Substitutions in a nanobody against a thioredoxin-dependent peroxiredoxin

An aspartate in a loop near the target's N terminus stands out at this site, with several residues of the starting nanobody's CDR3 gathered around it. The target is a thioredoxin-dependent peroxiredoxin from Actinomycetota. All structures and effects here came from comparing computed models, and nothing was measured.

Target sequence: MSIRLEPGDTAPDFTLTDDTGAPVSLADFHGRKVILYAYPKAMTPGCTTQACDFTESLDRLQGEGYDVVGVSPDSPASLAKFRERDHLTIRLLSDPDKAMLTAYGAFGEKKNYGKVVQGVIRSTFVVDEAGKIANAWYNVKATGHVAKLRRDLGLD

Starting nanobody: QVQLVESGGGLVQAGASLRLSCAASGSTFNSVNSLVGWYRQAPGKQRELVAAILNKNGATNYADSVKGRFTISRDRAKNMVYLQMNSLKPEDTAVYYCNFYLFTAFSSSESWGQGTQVTVSS

In silico complex, binder last:
């Protein structure tokens, strides 16, 4: 039985380092809604598309009361390169030990070219103002995900 | 507040088995909002997750390199978490650490044990 979060669960808190080296925790967003998304690796095509789509929607999402935070195992330095290369404005957090990703069920078994491997499962979570999971989507598709997310949240 | 002590490491031959134990103390060890993990670090390598178990429902996660050979389990009555390591390989040589991750709404704490050495000779 794989680790998975469900609506109503307490969102696991974390303190992770962002791409500037600063500590960021879920508690920093208390009183706001947060879109947390997990992706496998910075600067790859799918992960870049997803990050850019979130960046394009960021002002509107923030206007609806959502912050956007991306999490991957990449180092802070790699995330800084990702931000600069692709002009990202969302928060980028480093989870090199995968402790946060594991707690969220965003690290585990996945299929890669027909083989079962362990890796980051592309996932999106909405955490409400009280720190509870409002939504959890696992195995999301990178292309078109942000547009689908906006529709599912009733924001379009 | 949670204190962790690992034991059960040692020197063994390839193909052998070991069982690591993590003894925990503290009132929050059995919190449903907690995760226990086994990590390992070989010399000159980054620390890596080996196995984790979520207290809420017993859901588990394993690294690819150990899946099918290692089993994480817990004994709530004894405040113990175990890592059963079968079919050991020289590549499993590392210091193994028990990790306890407690989380509540907008709060978390993390505890690490001191580590136990596992050495697997060919």
């Amino acid at each position: 039985m794989s680790i998975r979060l469900e609506p109503g669960d307490t969102a696991p808190d974390f303190t992770l380092t962002d791409d500037t080296g600063a500590p960021v925790s879920l508690a920093d967003f208390h009183g706001r809604k947060v879109i947390l998304y997990a992706y496998p690796k910075a600067m790859t095509p799918g992960c870049t598309t997803q990050a850019c789509d979130f960046t394009e929607s960021l002002d509107r999402l923030q206007g609806e009361g959502y912050d956007v935070v991306g999490v991957s195992p990449d180092s802070p330095a790699s995330l800084a390169k990702f931000r600069e290369r692709d002009h990202l404005t969302i928060r980028l957090l480093s989870d090199p030990d995968k402790a946060m990703l594991t707690a969220y069920g965003a690290f585990g078994e996945k299929k890669n070219y027909g083989k079962v491997v362990q890796g980051v499962i592309r996932s999106t979570f909405v955490v409400d103002e009280a720190g509870k999971i409002a939504n959890a989507w696992y195995n999301v598709k990178a292309t078109g995900h942000v547009a689908k997310l906006r529709r599912d949240l009733g924001l379009d | 507040q949670v204190q962790l002590v690992e034991s059960g490491g040692g020197l063994v031959q390839a193909g052998a088995s070991l069982r690591l134990s993590c003894a925990a103390s503290g009132s929050t060890f059995n919190s449903v909002n907690s995760l226990v993990g086994w990590y390992r670090q070989a010399p000159g390598k980054q620390r890596e997750l080996v196995a984790a178990i979520l207290n809420k429902n017993g859901a588990t996660n394993y690294a690819d390199s150990v899946k099918g050979r290692f089993t994480i389990s817990r004994d709530r009555a004894k405040n113990m978490v175990y890592l059963q390591m079968n079919s050991l390989k020289p590549e499993d040589t590392a210091v193994y650490y028990c990790n306890f991750y407690l989380f509540t709404a907008f709060s978390s704490s993390e505890s690490w044990g001191q580590g136990t050495q596992v050495t697997v000779s060919s």

Numbering is sequential along each chain and follows no antibody scheme. Each variant was built on and compared with the reference, meaning the best design up to that point.

After N33L/T60W, the binder was predicted to hold the target far more loosely than the starting design did. Binder Asn33 had only grazed target Thr10, while binder Thr60 had shared a backbone hydrogen bond with target Met1. The variant could not be placed reliably, so neither substitution could be singled out.

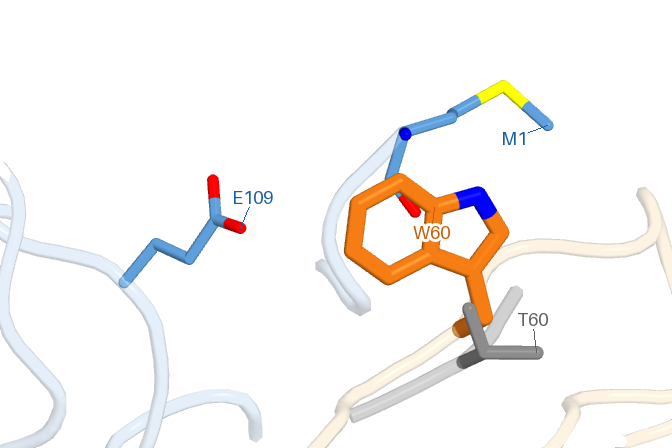
T60W beside target Met1 and Glu109, with the old side chain in gray, the new one in orange and target residues in blue. Each close-up shows one of several predicted models, with close polar atoms joined by dashes; the text follows the consensus of the predictions, so the two can differ.

For predicted binding, S108P was strongly detrimental. Binder Ser108 had rested against the loop aspartate, target Asp13, and with proline no dependable complex emerged. Proline removes a backbone NH and restricts the chain, which may have distorted this stretch of CDR3.

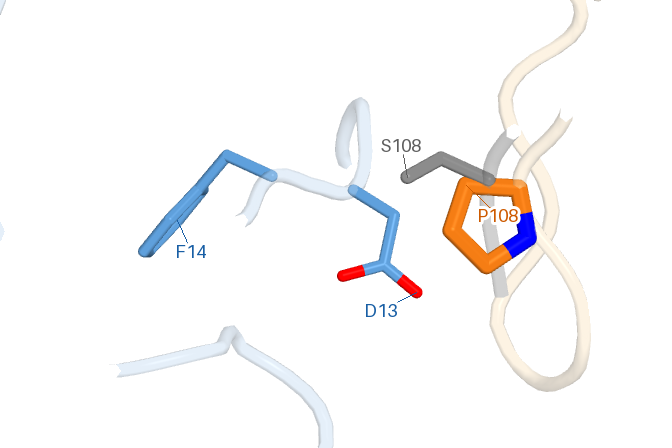
S108P with target Asp13 and Phe14.

Checked in silico, F103Y/F106L looked like a major downgrade. Binder Phe103 had lain against target Pro12, and binder Phe106 had covered a patch including target Leu26, Ala27, His30 and Ala130. The binding mode became uncertain, perhaps because the added hydroxyl did not fit or because leucine covered less than the ring had.

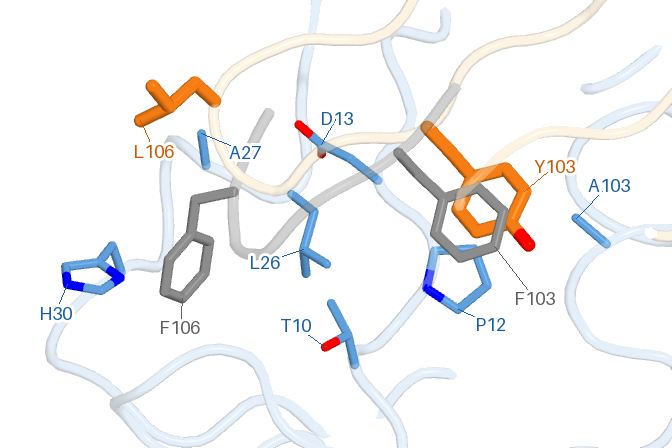
F103Y/F106L among target Pro12, Asp13, Leu26, Ala27 and His30.

With E110Q adopted, the target was expected to be held more tightly, and this variant became the reference. Binder Glu110 had lacked a stable contact, and glutamine only brushed target Ala99. Elsewhere, binder Leu35 and Tyr101 gained packing against target Thr102 and Ala99 respectively, while binder Asn57 left target Met1. Removing a negative charge near an acidic part of the target may have helped.

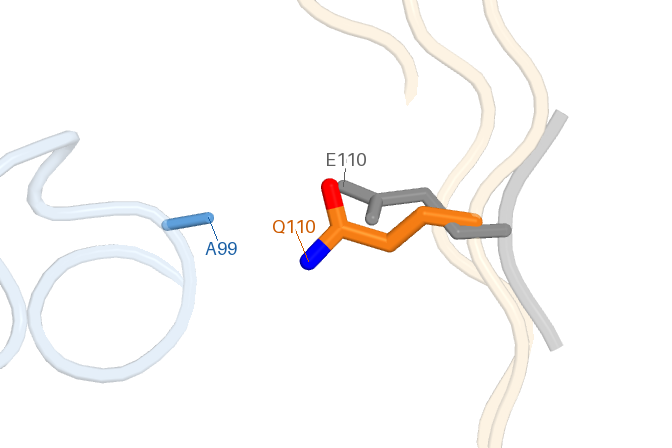
E110Q next to target Ala99.

Y101W/F106L was computed to be sharply affinity-reducing. Binder Tyr101 had done two jobs, hydrogen bonding to the backbone of target Asp13 and leaning on target Ala99 and Ala103. Tryptophan is bulkier and lacks the hydroxyl, but the binder's Phe106 ring was removed too, and no trustworthy pose remained to separate the effects.

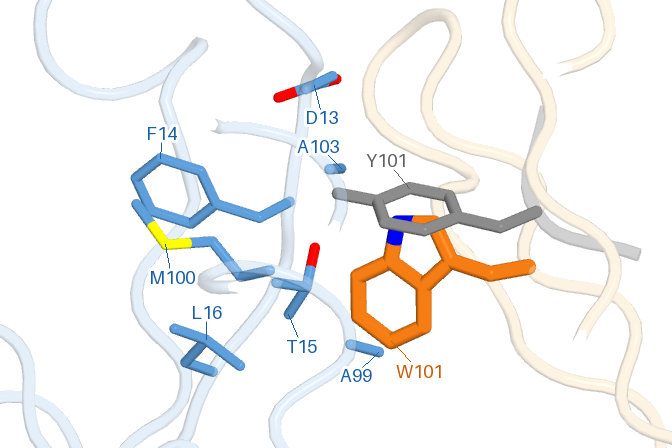
Y101W with target Asp13, Ala99, Met100 and Ala103.

With S109P in place, the modelled binder plausibly bound better, and the proline was carried forward. Neither serine nor proline made a lasting contact here, but binder Tyr39 and Tyr101 gained packing against target Ala99 and Pro12 respectively, and binder Asn61 gained a hydrogen bond to target Gln118. Proline may have stiffened CDR3 in a useful shape, only one position from where it had fared so poorly.

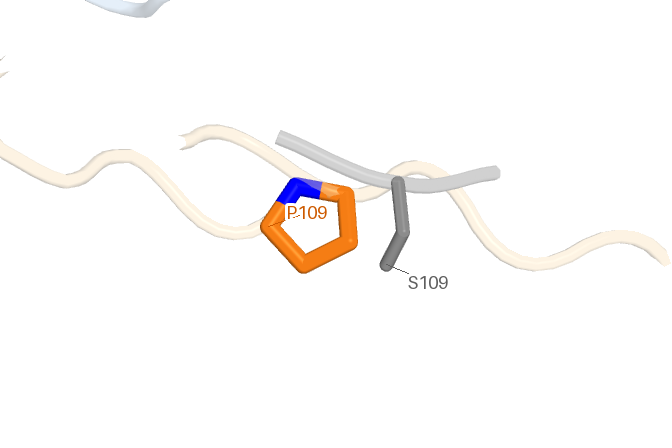
S109P, with no target residue near enough to be drawn.

After L35E, the predicted grip was far looser than that of the reference. Binder Leu35 had sat against Thr102 and Ala103 on a target helix, and the variant found no convincing placement. Burying a carboxylate against that largely nonpolar surface would probably be costly.

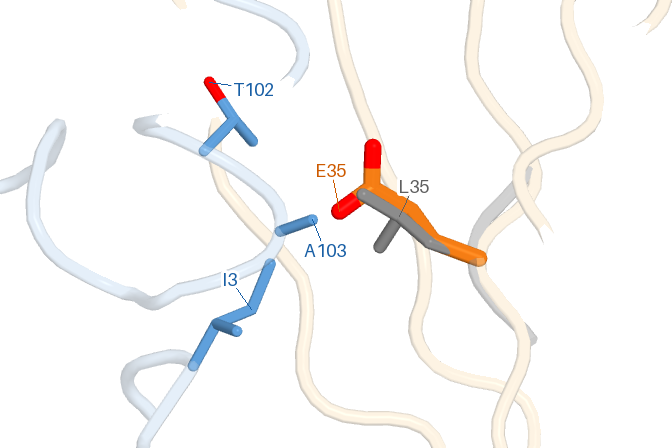
L35E laid onto the earlier design's pose, with target Ile3, Thr102 and Ala103.

L35F was also highly detrimental to computed binding. Phenylalanine still reached target Thr102 and Ala103, and binder Leu49 gained contact with that threonine. However, binder Tyr39, Tyr101 and Phe106 lost their respective contacts with target Ala99, Pro12 and Leu26. Hydrophobicity was apparently not enough, and the larger ring may have shifted the surrounding interface.

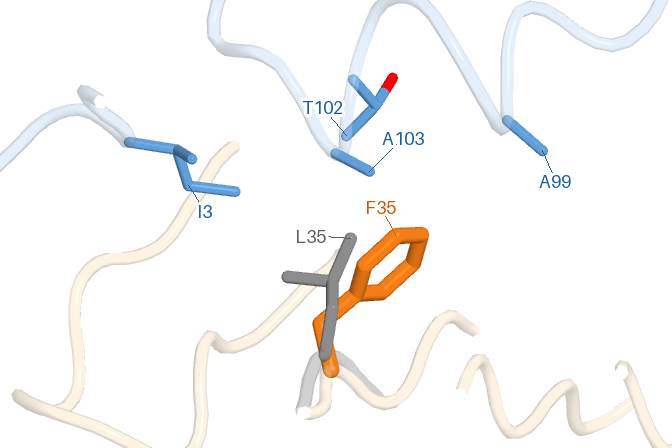
L35F with target Ile3, Ala99, Thr102 and Ala103.

In silico, A59S looked like a downgrade. Serine lay against target Met1 and Ile3 just as binder Ala59 had, so the contacts did not explain the result. A hydroxyl may simply suit those greasy neighbours less well than a bare methyl group.

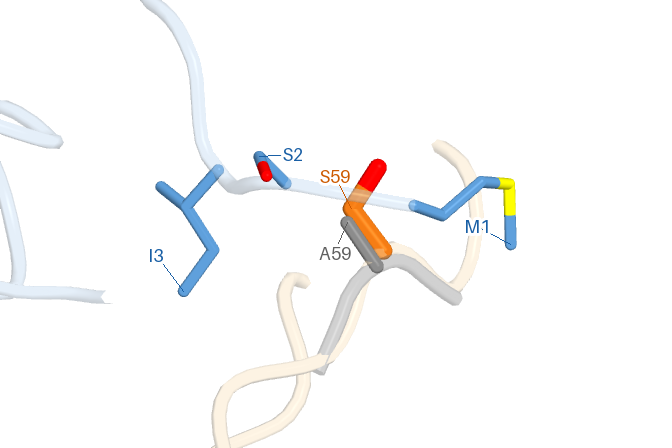
A59S beside target Met1, Ser2 and Ile3.

Had A59G been adopted, the target would have been held more weakly, according to the prediction. Alanine's packing against target Met1 and Ile3 dwindled to glancing contact with the target's first three residues. Together with the serine result, this suggested that the methyl group provided useful nonpolar contact.

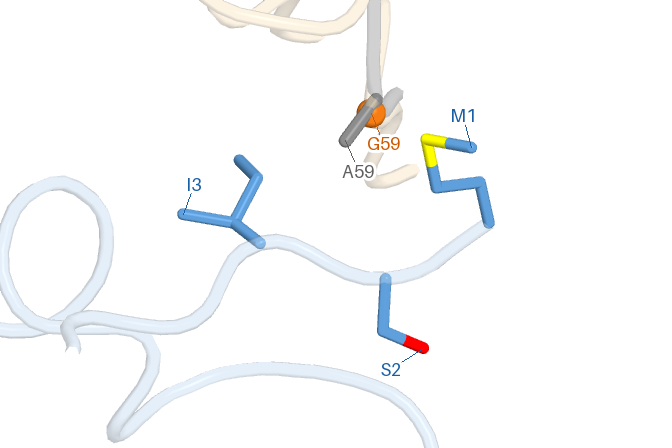
A59G beside target Met1, Ser2 and Ile3.

F103W/Q110Y came out as strongly affinity-reducing in the model. Binder Phe103 had bridged target Pro12 and Ala103, whereas tryptophan lay along target Thr10 through Asp13 and hydrogen bonded to the Thr10 backbone. Binder Tyr110 only skimmed target Ala99 and Met100, while binder Tyr39 lost target Ala99 and binder Tyr101 lost target Pro12. The new local contacts seemingly failed to repay these losses, though either substitution could have been responsible.

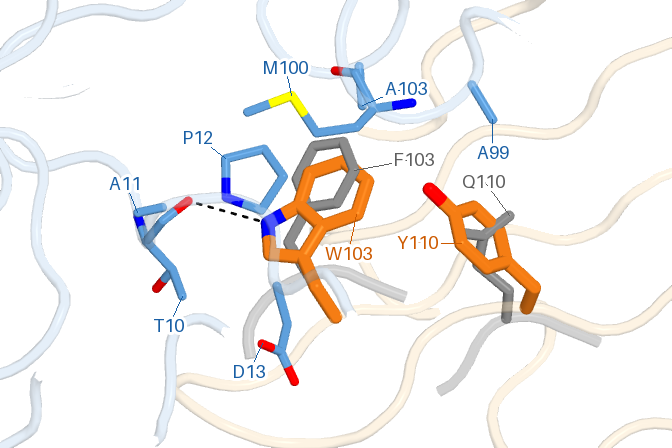
F103W/Q110Y with target Thr10 through Asp13, Ala99, Met100 and Ala103.

With F103D/F106M in place, the binder plausibly bound far worse, as modelled. Binder Phe103 had touched target Pro12 and Ala103, and binder Phe106 the patch around target Ala27 and His30. Trading these rings for a charge and a flexible chain left no credible complex, probably because too much nonpolar packing disappeared.

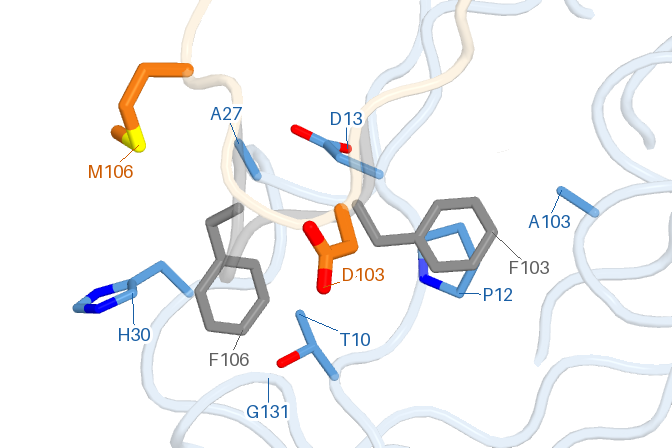
F103D/F106M laid onto the earlier design's pose, with target Pro12, Ala27, His30 and Ala103.

After L54F, the binder was predicted to hold on more tightly than the reference, so the substitution was kept. Both side chains met target Ile3, but the ring may have offered it a broader face. Binder Ala59 gained contact with target Ser2, and the improvement came despite losing the backbone hydrogen bond between binder Thr60 and target Met1.

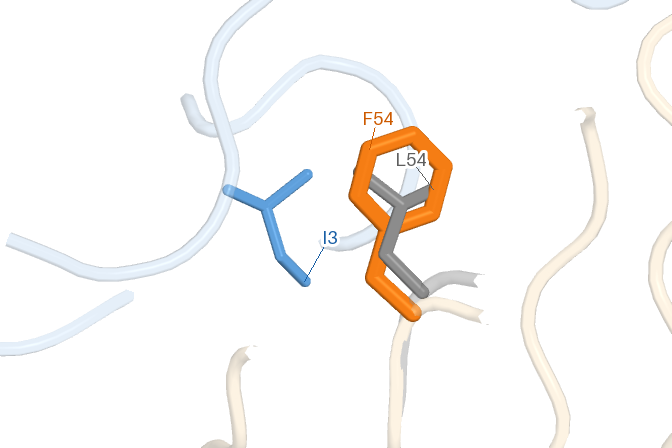
L54F against target Ile3.

For modelled binding, L35W was severely detrimental. Leucine's fit against target Thr102 and Ala103 gave way to an unresolved binding mode. As with phenylalanine, the likely trouble was too much bulk against the helix.

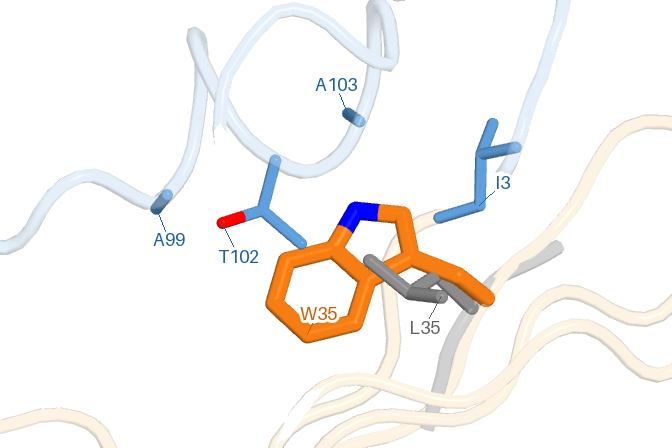
L35W with target Ile3, Ala99, Thr102 and Ala103.

Checked computationally, T28E/Q110R looked like a step down. Binder position 28 had no regular partner before or after, and binder Arg110 merely grazed target Asp97 and Ala99. Binder Ser108 gained contacts with target Asp13, but the salt bridge from binder Arg47 to target Asp97 disappeared, along with some packing against target Ala99 and Met100. The two arginines may have competed, although the effect of T28E was not isolated.

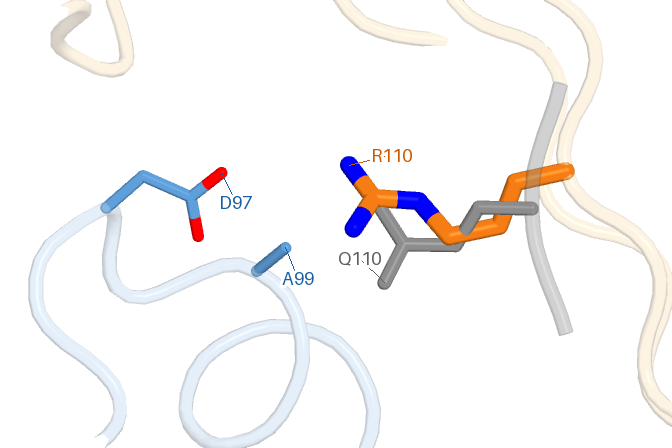
Q110R near target Asp97 and Ala99.

Adopting L35R/T60S was expected to leave the target held much more weakly. Binder Thr60 no longer had a consistent contact, whereas binder Leu35 still met target Thr102 and Ala103. The variant had no reliable pose. Given the other results at position 35, the long, charged arginine was the likelier cause, though this pair could not prove it.

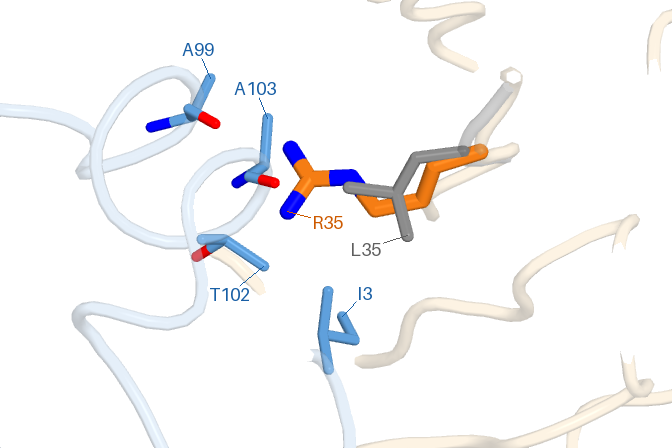
L35R laid onto the earlier design's pose, with target Ile3, Ala99, Thr102 and Ala103.

P109E was predicted to be markedly affinity-reducing. By now binder Pro109 rested against target Asp13, and glutamate lost that contact. Packing against target Pro12, Pro96 and Ala99 also suffered, despite gains that included the return of the binder's Thr60 hydrogen bond. Glutamate may have both loosened the loop and been repelled by the aspartate.

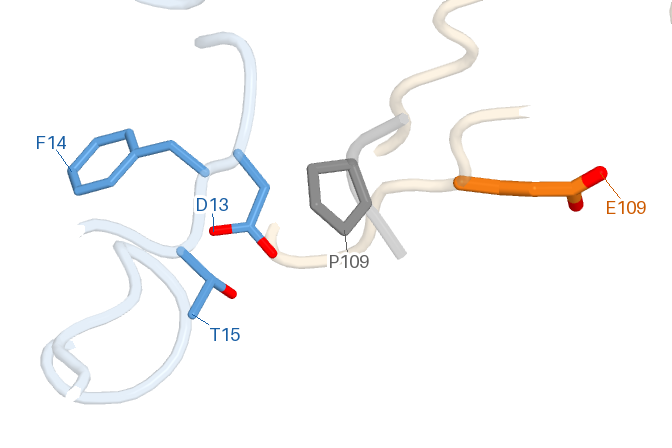
P109E with target Asp13, Phe14 and Thr15.

With T104I/S107G in place, the binder plausibly bound better in the model, and both substitutions entered the reference. Both positions hydrogen bonded to target Asp13 through their backbones before and after, while binder Phe106 lost contact with target Leu26. The contacts did not explain the gain, and neither substitution could be credited alone.

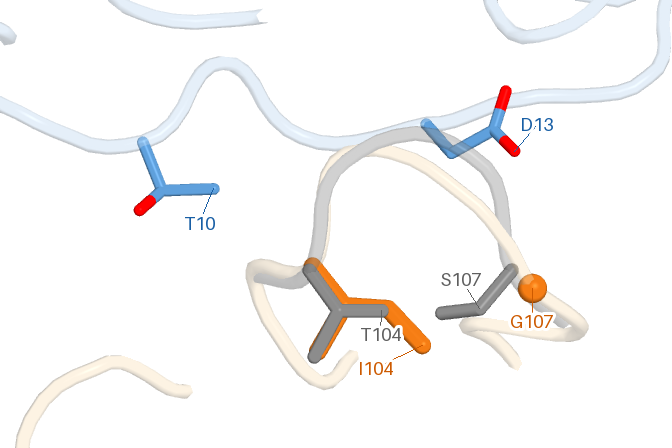
T104I/S107G with target Thr10 and Asp13.

The best design overall carried L54F/T104I/S107G/S109P/E110Q and was predicted to bind far better than the start, with a confidently modelled interface.

Final nanobody: QVQLVESGGGLVQAGASLRLSCAASGSTFNSVNSLVGWYRQAPGKQRELVAAIFNKNGATNYADSVKGRFTISRDRAKNMVYLQMNSLKPEDTAVYYCNFYLFIAFGSPQSWGQGTQVTVSS

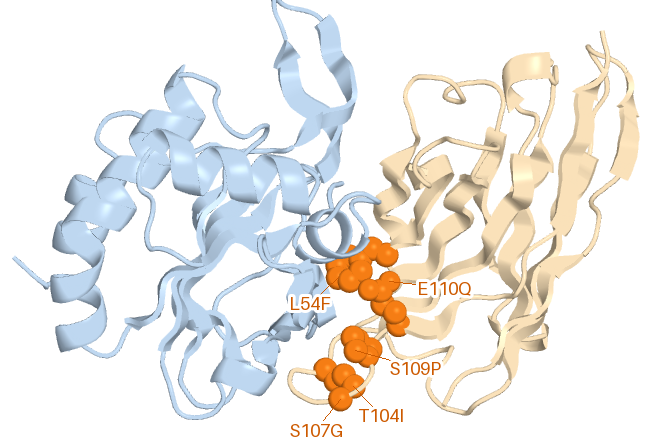
The whole final complex, with the target in pale blue, the binder in pale orange and the side chains that differ from the start as orange spheres.

The predictions favored a CDR3 wrapped around target Asp13, with backbone hydrogen bonds from binder Ile104 and Gly107, proline at 109 and neutral glutamine at 110. They also favored keeping its original aromatics, although these were only changed in pairs of substitutions. Binder Tyr101 and Phe103 linked the target's Pro12 loop to its Ala103 helix, and binder Phe106 covered target Ala27 and His30.

Outside CDR3, the models preferred nonpolar side chains matched to the space, with binder Leu35 against the target helix and binder Phe54 and Ala59 along the target's N terminus. Polar contacts at unchanged positions completed the interface: binder Arg47, Lys56 and Lys67 paired with target Asp97, Asp9 and Glu109 respectively, and binder Asn61, Tyr62 and Asp64 hydrogen bonded to target Gln118. In the binder, the predictions argued against charge or aromatic bulk at 35, serine or glycine at 59, proline at 108 and glutamate at 109.